User: What surface does this minibinder cover on its target, a CYTH domain-containing protein from Alphaproteobacteria?

Target: MELPKYALFEHERRFLVDPARCPPLDGAAMVRIEDLYIVATRLRLRRVTGAGAAPVYKLCRKYLSDDPVSAPITNLYLTAEEFAQLDVLPGNRISKCRYRIDGFGLDVFEGRHAGLIIAEIEAPTQAAVLAQMMPGWAMREVTGDPAYSGAELARTA

Starting binder: MSEDRSRTVLYAKAETPDDDIGEAIIFLDRDRSGNRVTLSIFIYDKDGNLAEEITESFRVPPQ

Structure prediction before any mutation:
Amino acid sequence: MELPKYALFEHERRFLVDPARCPPLDGAAMVRIEDLYIVATRLRLRRVTGAGAAPVYKLCRKYLSDDPVSAPITNLYLTAEEFAQLDVLPGNRISKCRYRIDGFGLDVFEGRHAGLIIAEIEAPTQAAVLAQMMPGWAMREVTGDPAYSGAELARTA
Amino acid sequence: MSEDRSRTVLYAKAETPDDDIGEAIIFLDRDRSGNRVTLSIFIYDKDGNLAEEITESFRVPPQ
């Protein structure tokens, strides 16, 4: 496993949401997320818009980890101009709307993945994220399932 | 490098462990053909020490 000196650990669990039991999304805080997974790299370029705030531009690297719940990440914040210089690079693109409900981010996918909803929850420690109960609207946990990774979803989008 | 190459330099802010903001420099290099791109990312801690170095290289077909 590659361990960077200066990365934060992301402690995250992911759940596949049952569309028939999905909580009401009206009124929940929502942002639009547009991702570019840059070809042949572990880099993700992201634009986040909405919620009455200025756009946020990020470049993220997620490192390999033997632990499906906890992985090192590096997050860089970019200006709009810096983002634009990278946004022309080749890769796989995916868009989703993220709703904040009960501490979860519910990602409602668009386009080819329409109908897919994945809930994510993060915590400052692994113990805290593992203590999270599976929500009643979830069908099953997909933490660490490569078929539901952002990169794989973008590749098949 | 001994040959002419295109280089774009980007300056970014890095999220750090203690909620401090670190500095990062991103080099976007294209070789003479323009078909190979290298991204080199250097992340510095609050004291100015190199904390992380990331290099990714890939081919880009002509547009």

Expert: Its four strands cover a patch of target strands, loops and a helix. The first pairs with the target's backbone at N75 and Y77 and runs past helix residues E82, Q85 and L86. Binder side chains also rest on the target's Y6, L43 and L76, and on a site formed by I38, V39, T41 and P90. All structures and binding effects here are computed, not measured.

User: The starting binder is our reference until a mutant beats it. The first mutant has A14E and P17A. Binder A14, on strand 1, grazes target N75 and L76, while loop residue P17 rests on target Y6 and L8. Is the pair enhancing, neutral or detrimental?

Expert: Strongly detrimental, by prediction. E14 lies against target L76, A17 only brushes L8, and binder I43 loses target Y6 and L76. A charge beside a leucine and the loss of the proline ring could each be costly, but the pair doesn't separate them.

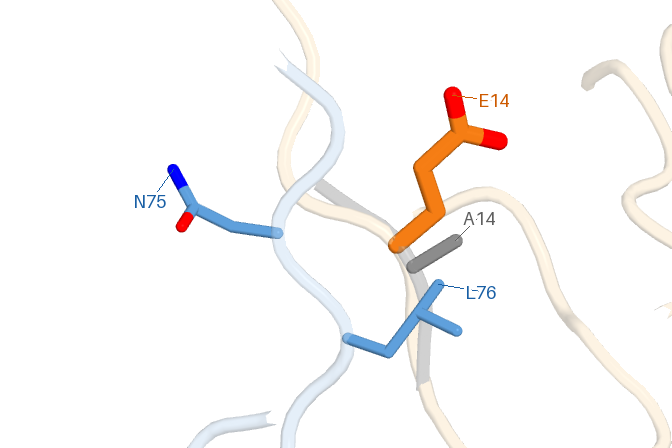
A14E beside target N75 and L76, with the old side chain gray, the new one orange and target residues blue. Throughout, dashed lines are the polar contacts of just the one model drawn; some don't hold up in repeat predictions, and the text doesn't count them.

User: Take L39I with E52V. Binder L39, on strand 3, skims target I38, L43, L86 and L89. E52, on strand 4, touches target P4 and hydrogen-bonds to Y63. Do they cost any binding?

Expert: No, predicted binding rises, and this becomes the reference. I39 settles against target I38 and L43, V52 trades its predecessor's contacts for target Y6, and binder I54 gains target T74. Both new residues are beta-branched, which suits strands, and better nonpolar packing may help. Neither can take the credit alone.

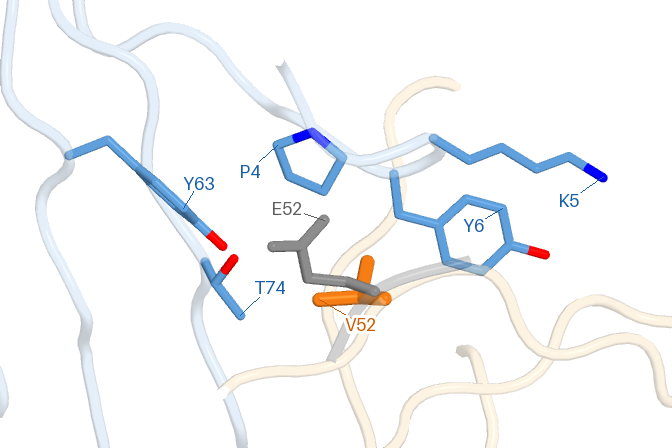
E52V with target P4, K5, Y6, Y63 and T74.

User: I only have budget for improvements. Do Y44L and F58Y qualify? Binder Y44, on strand 3, grazes target Y6, and F58, on strand 4, sits against target I38, V39, T41 and P90.

Expert: They don't; predicted binding is flat. L44 still only grazes target Y6, and Y58 keeps I38, V39 and P90, though not T41. The site seems to tolerate a hydroxyl on the ring.

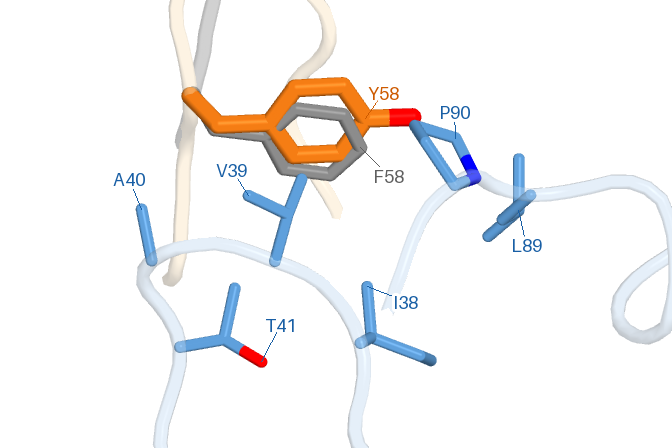
F58Y with target I38, V39, A40, T41, L89 and P90.

User: Binder G22, on strand 2, has no stable contact with the target. Is G22L an improvement?

Expert: Yes, a predicted improvement, and the new reference. L22 reaches target Y6. Binder V52 shifts from Y6 to target K5, binder D45 loosens from Y6, and binder E15 packs less against target N75. Leucine probably helps by covering the aromatic ring, and may also steady the strand better than flexible glycine.

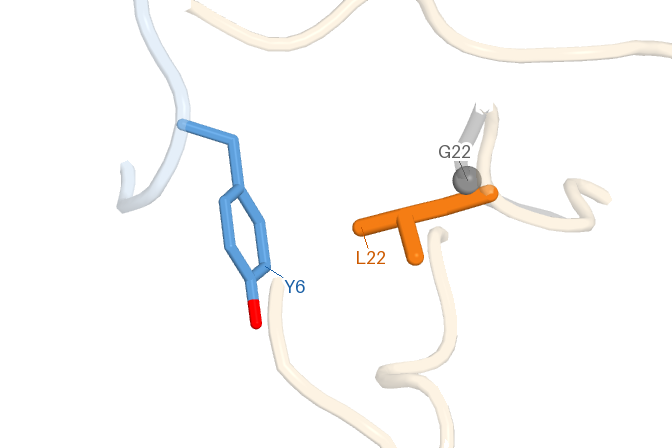
G22L beside target Y6.

User: Would skipping Y11P with A51G mean missing a better binder? Binder Y11, on strand 1, makes a backbone hydrogen bond to target E82, and A51, on strand 4, touches target Y6.

Expert: No, it is predicted to bind about the same. Proline has no backbone NH to donate, and P11 simply rests against target E82. G51 barely reaches target K5 and Y6, while binder I43 and V52 pick up Y6, perhaps compensating.

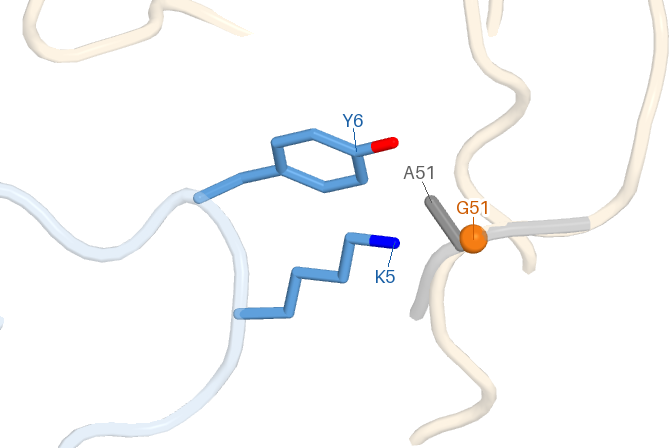
A51G with target K5 and Y6.

User: Assume I25T, at a strand 2 position with no lasting target contact. Is binding predicted to drop?

Expert: No, it's predicted to stay level. T25 makes no lasting contact either, and threonine keeps the branched shape that strands favor.

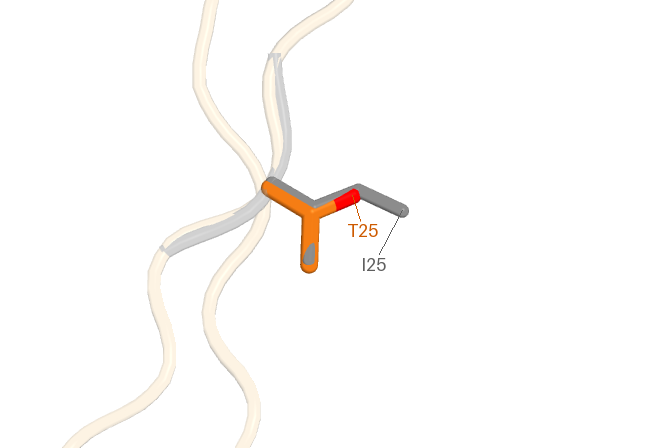
I25T, with no target residue near enough to draw.

User: How would you classify Y11P with I21L? Binder Y11 has its backbone bond to target E82, and I21, on strand 2, has no steady partner on the target.

Expert: Neutral, by prediction. P11 again touches target E82 without the hydrogen bond, and L21 reaches target Y77. An added contact evidently doesn't guarantee a gain.

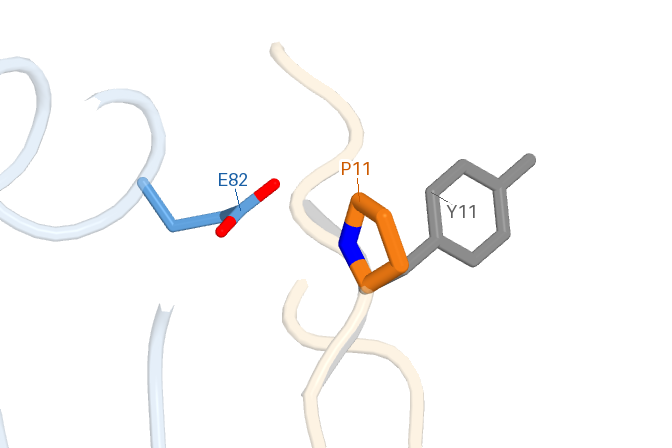
Y11P beside target E82.

User: Does A51G alone cost anything, given that binder A51 rests on target Y6?

Expert: No, predicted binding holds. G51 only skims target K5 and Y6. Binder I43 and V52 gain Y6 and P17 gains target A7, while I43 leaves target L76 and Y11 loses its bond to E82. The neighbors appear able to make up for the missing methyl group.

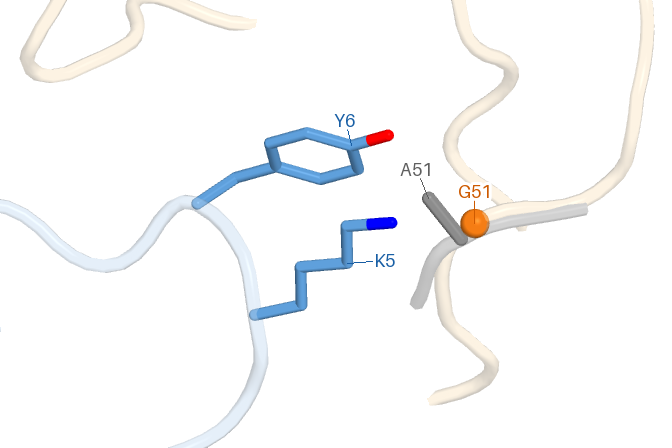
A51G with target K5 and Y6.

User: Do A24Y and V52Q earn a place in the budget? In the reference, binder A24, on strand 2, lightly touches target L76, and V52 lies against target P4 and K5.

Expert: They don't; predicted binding falls sharply. Y24 meets target L76 and hydrogen-bonds to the backbone of Y77, but binder I26 loses L76. Q52 touches target P4 and bonds to Y63, as the original glutamate does. The tyrosine may crowd the interface, or position 52 may prefer a nonpolar residue; either could outweigh the new hydrogen bonds.

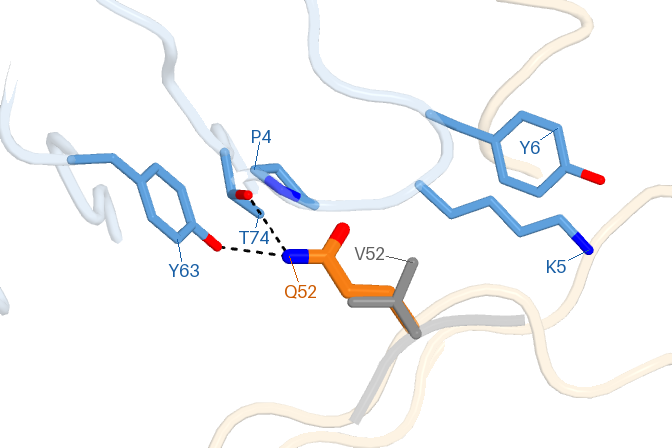
V52Q with target P4, K5, Y6, Y63 and T74.

User: Binder E3 is in a loop, with no steady target contact. Does E3P improve on the reference?

Expert: No, predicted binding is neither better nor worse. P3 also stays clear, so stiffening this end of the chain seems to matter little.

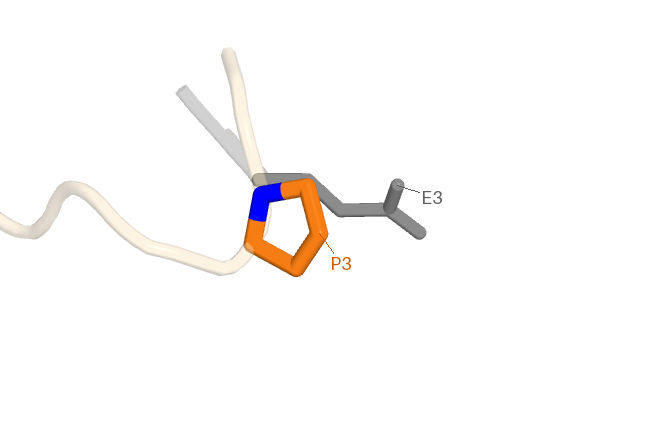
E3P, with no target residue close enough to show.

User: Binder N49 is another loop residue without a stable target contact. Would leaving out N49R lose us a better binder?

Expert: No, its expected binding is about the same. R49 finds no steady partner for its positive charge.

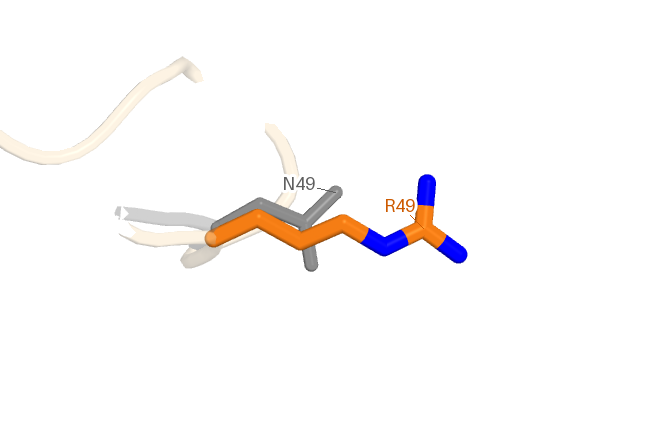
N49R, with no target residue within drawing range.

User: Suppose we introduce A14S and F58W. Binder A14 grazes target N75 and L76, and F58 occupies the site of target I38, V39, T41 and P90. Does predicted binding drop?

Expert: Yes, it's predicted to drop. S14 grazes the same pair. W58 keeps target I38, V39 and T41 but swaps P90 for A40. Binder P61 comes off target V39 and P90, and binder I39 off target I38. That suggests the larger ring disturbs its neighbors, although the serine may contribute.

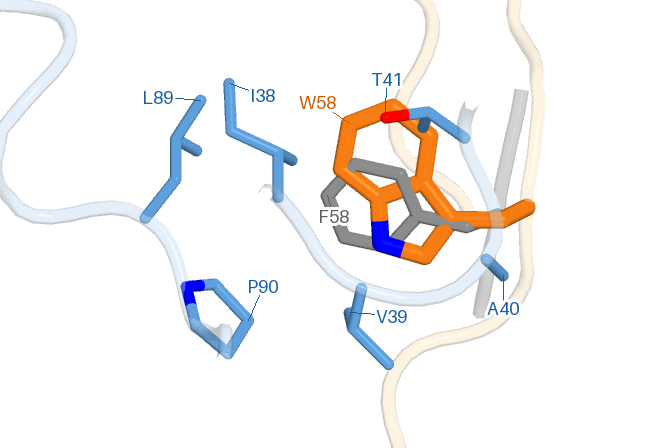
F58W with target I38, V39, A40, T41, L89 and P90.

User: Are D45I and F58N enhancing, neutral or detrimental? Binder D45, in a loop, brushes target Y6, and F58 has the same four partners.

Expert: Predicted to be severely detrimental. The mutant has no reliably placed complex, so its contacts can't be read. A small polar asparagine would plausibly leave the mostly nonpolar site unfilled, but D45I could also disrupt its loop.

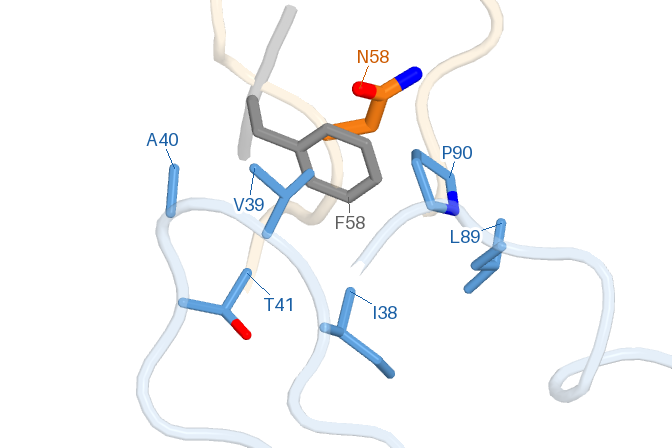
F58N laid onto the earlier design's pose, with target I38, V39, A40, T41, L89 and P90.

User: Is there a price for K13L with Y44F? Binder K13, on strand 1, pairs backbone to backbone with target Y77, and Y44 now has no steady target contact.

Expert: No, modelled binding holds. L13 keeps the pairing, which needs no particular side chain, and F44 stays off the target. Binder A12 gains target L76, while Y11 loses its bond to E82.

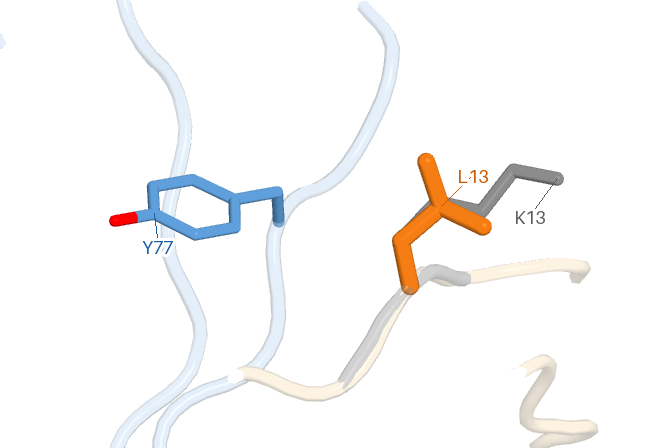
K13L beside target Y77.

User: Do M1L and F42R qualify as a gain? Neither binder M1, at the chain's start, nor F42, on strand 3, holds a target contact.

Expert: They don't; predicted binding is unchanged. Neither replacement engages the target, and binder V52 picks up target Y6 without evident benefit.

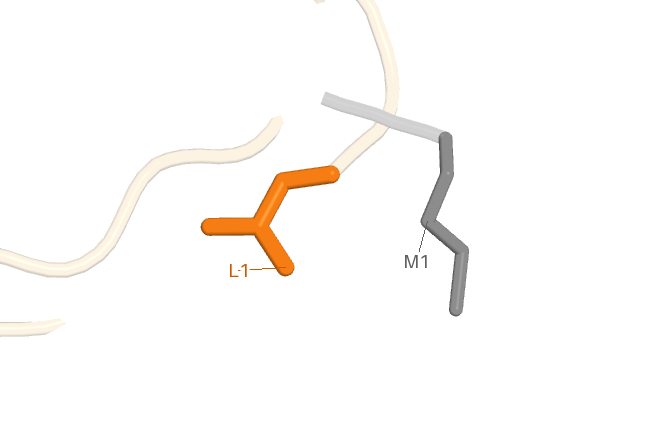
M1L, with no target residue near enough to appear.

User: Is Y11V with T16A an improvement? Both are on binder strand 1, where Y11 bonds through its backbone to target E82 and T16 touches target Y6.

Expert: No, it is predicted to be level with the reference. V11 keeps the backbone bond, while A16 leaves target Y6 and just brushes L8. Binder E15 and D45 regain packing on target N75 and Y6 respectively, and binder P61 loses target V39 and P90. These shifts may cancel out.

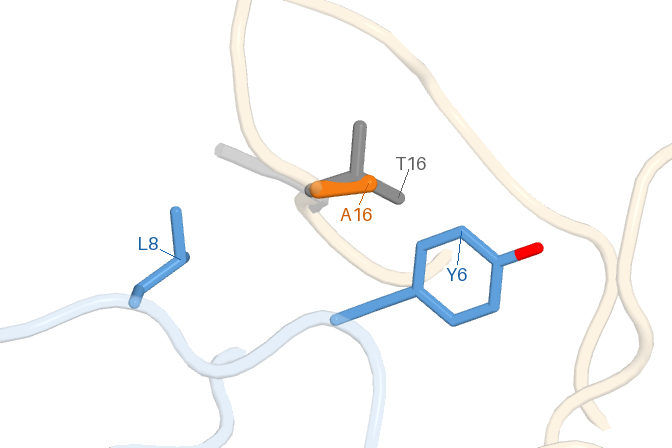
T16A with target Y6 and L8.

User: Which design comes out best overall?

Expert: The one carrying G22L, L39I and E52V. It is predicted to bind far better than the start, with a confidently modelled interface.

Final binder: MSEDRSRTVLYAKAETPDDDILEAIIFLDRDRSGNRVTISIFIYDKDGNLAVEITESFRVPPQ

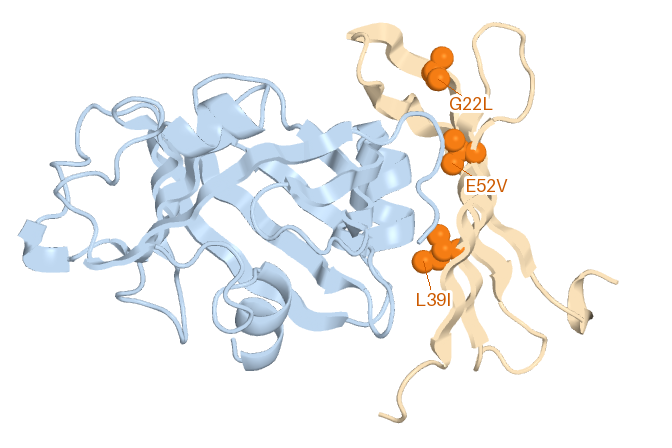
The final complex, with the target pale blue, the binder pale orange and the side chains that differ from the start as orange spheres.

User: So what does this target want from a binder?

Expert: The predictions favor a paired strand flanked by well-fitted nonpolar side chains. Binder positions 13 and 15 pair with the backbone of target Y77 and N75. Leucine at 22, covering target Y6, is the one gain traced to a single edit. I39 against target I38 and L43, and V52 against target P4 and K5, are favored as a pair. Position 58 appears to want phenylalanine or tyrosine against target I38, V39 and P90.

The best model also keeps binder L10 on the target helix, I26, I41 and I43 on target L76, and a salt bridge from binder E56 to target R61, though no mutant tests these positions.

The predictions argue against the pairs A14E with P17A, A24Y with V52Q, A14S with F58W, and D45I with F58N. With the blame unresolved in each, the cautious choice is alanine at 14 and 24, proline at 17, aspartate at 45, valine at 52 and a single aromatic ring at 58. Edits at positions that stay clear of the target bring no predicted gain.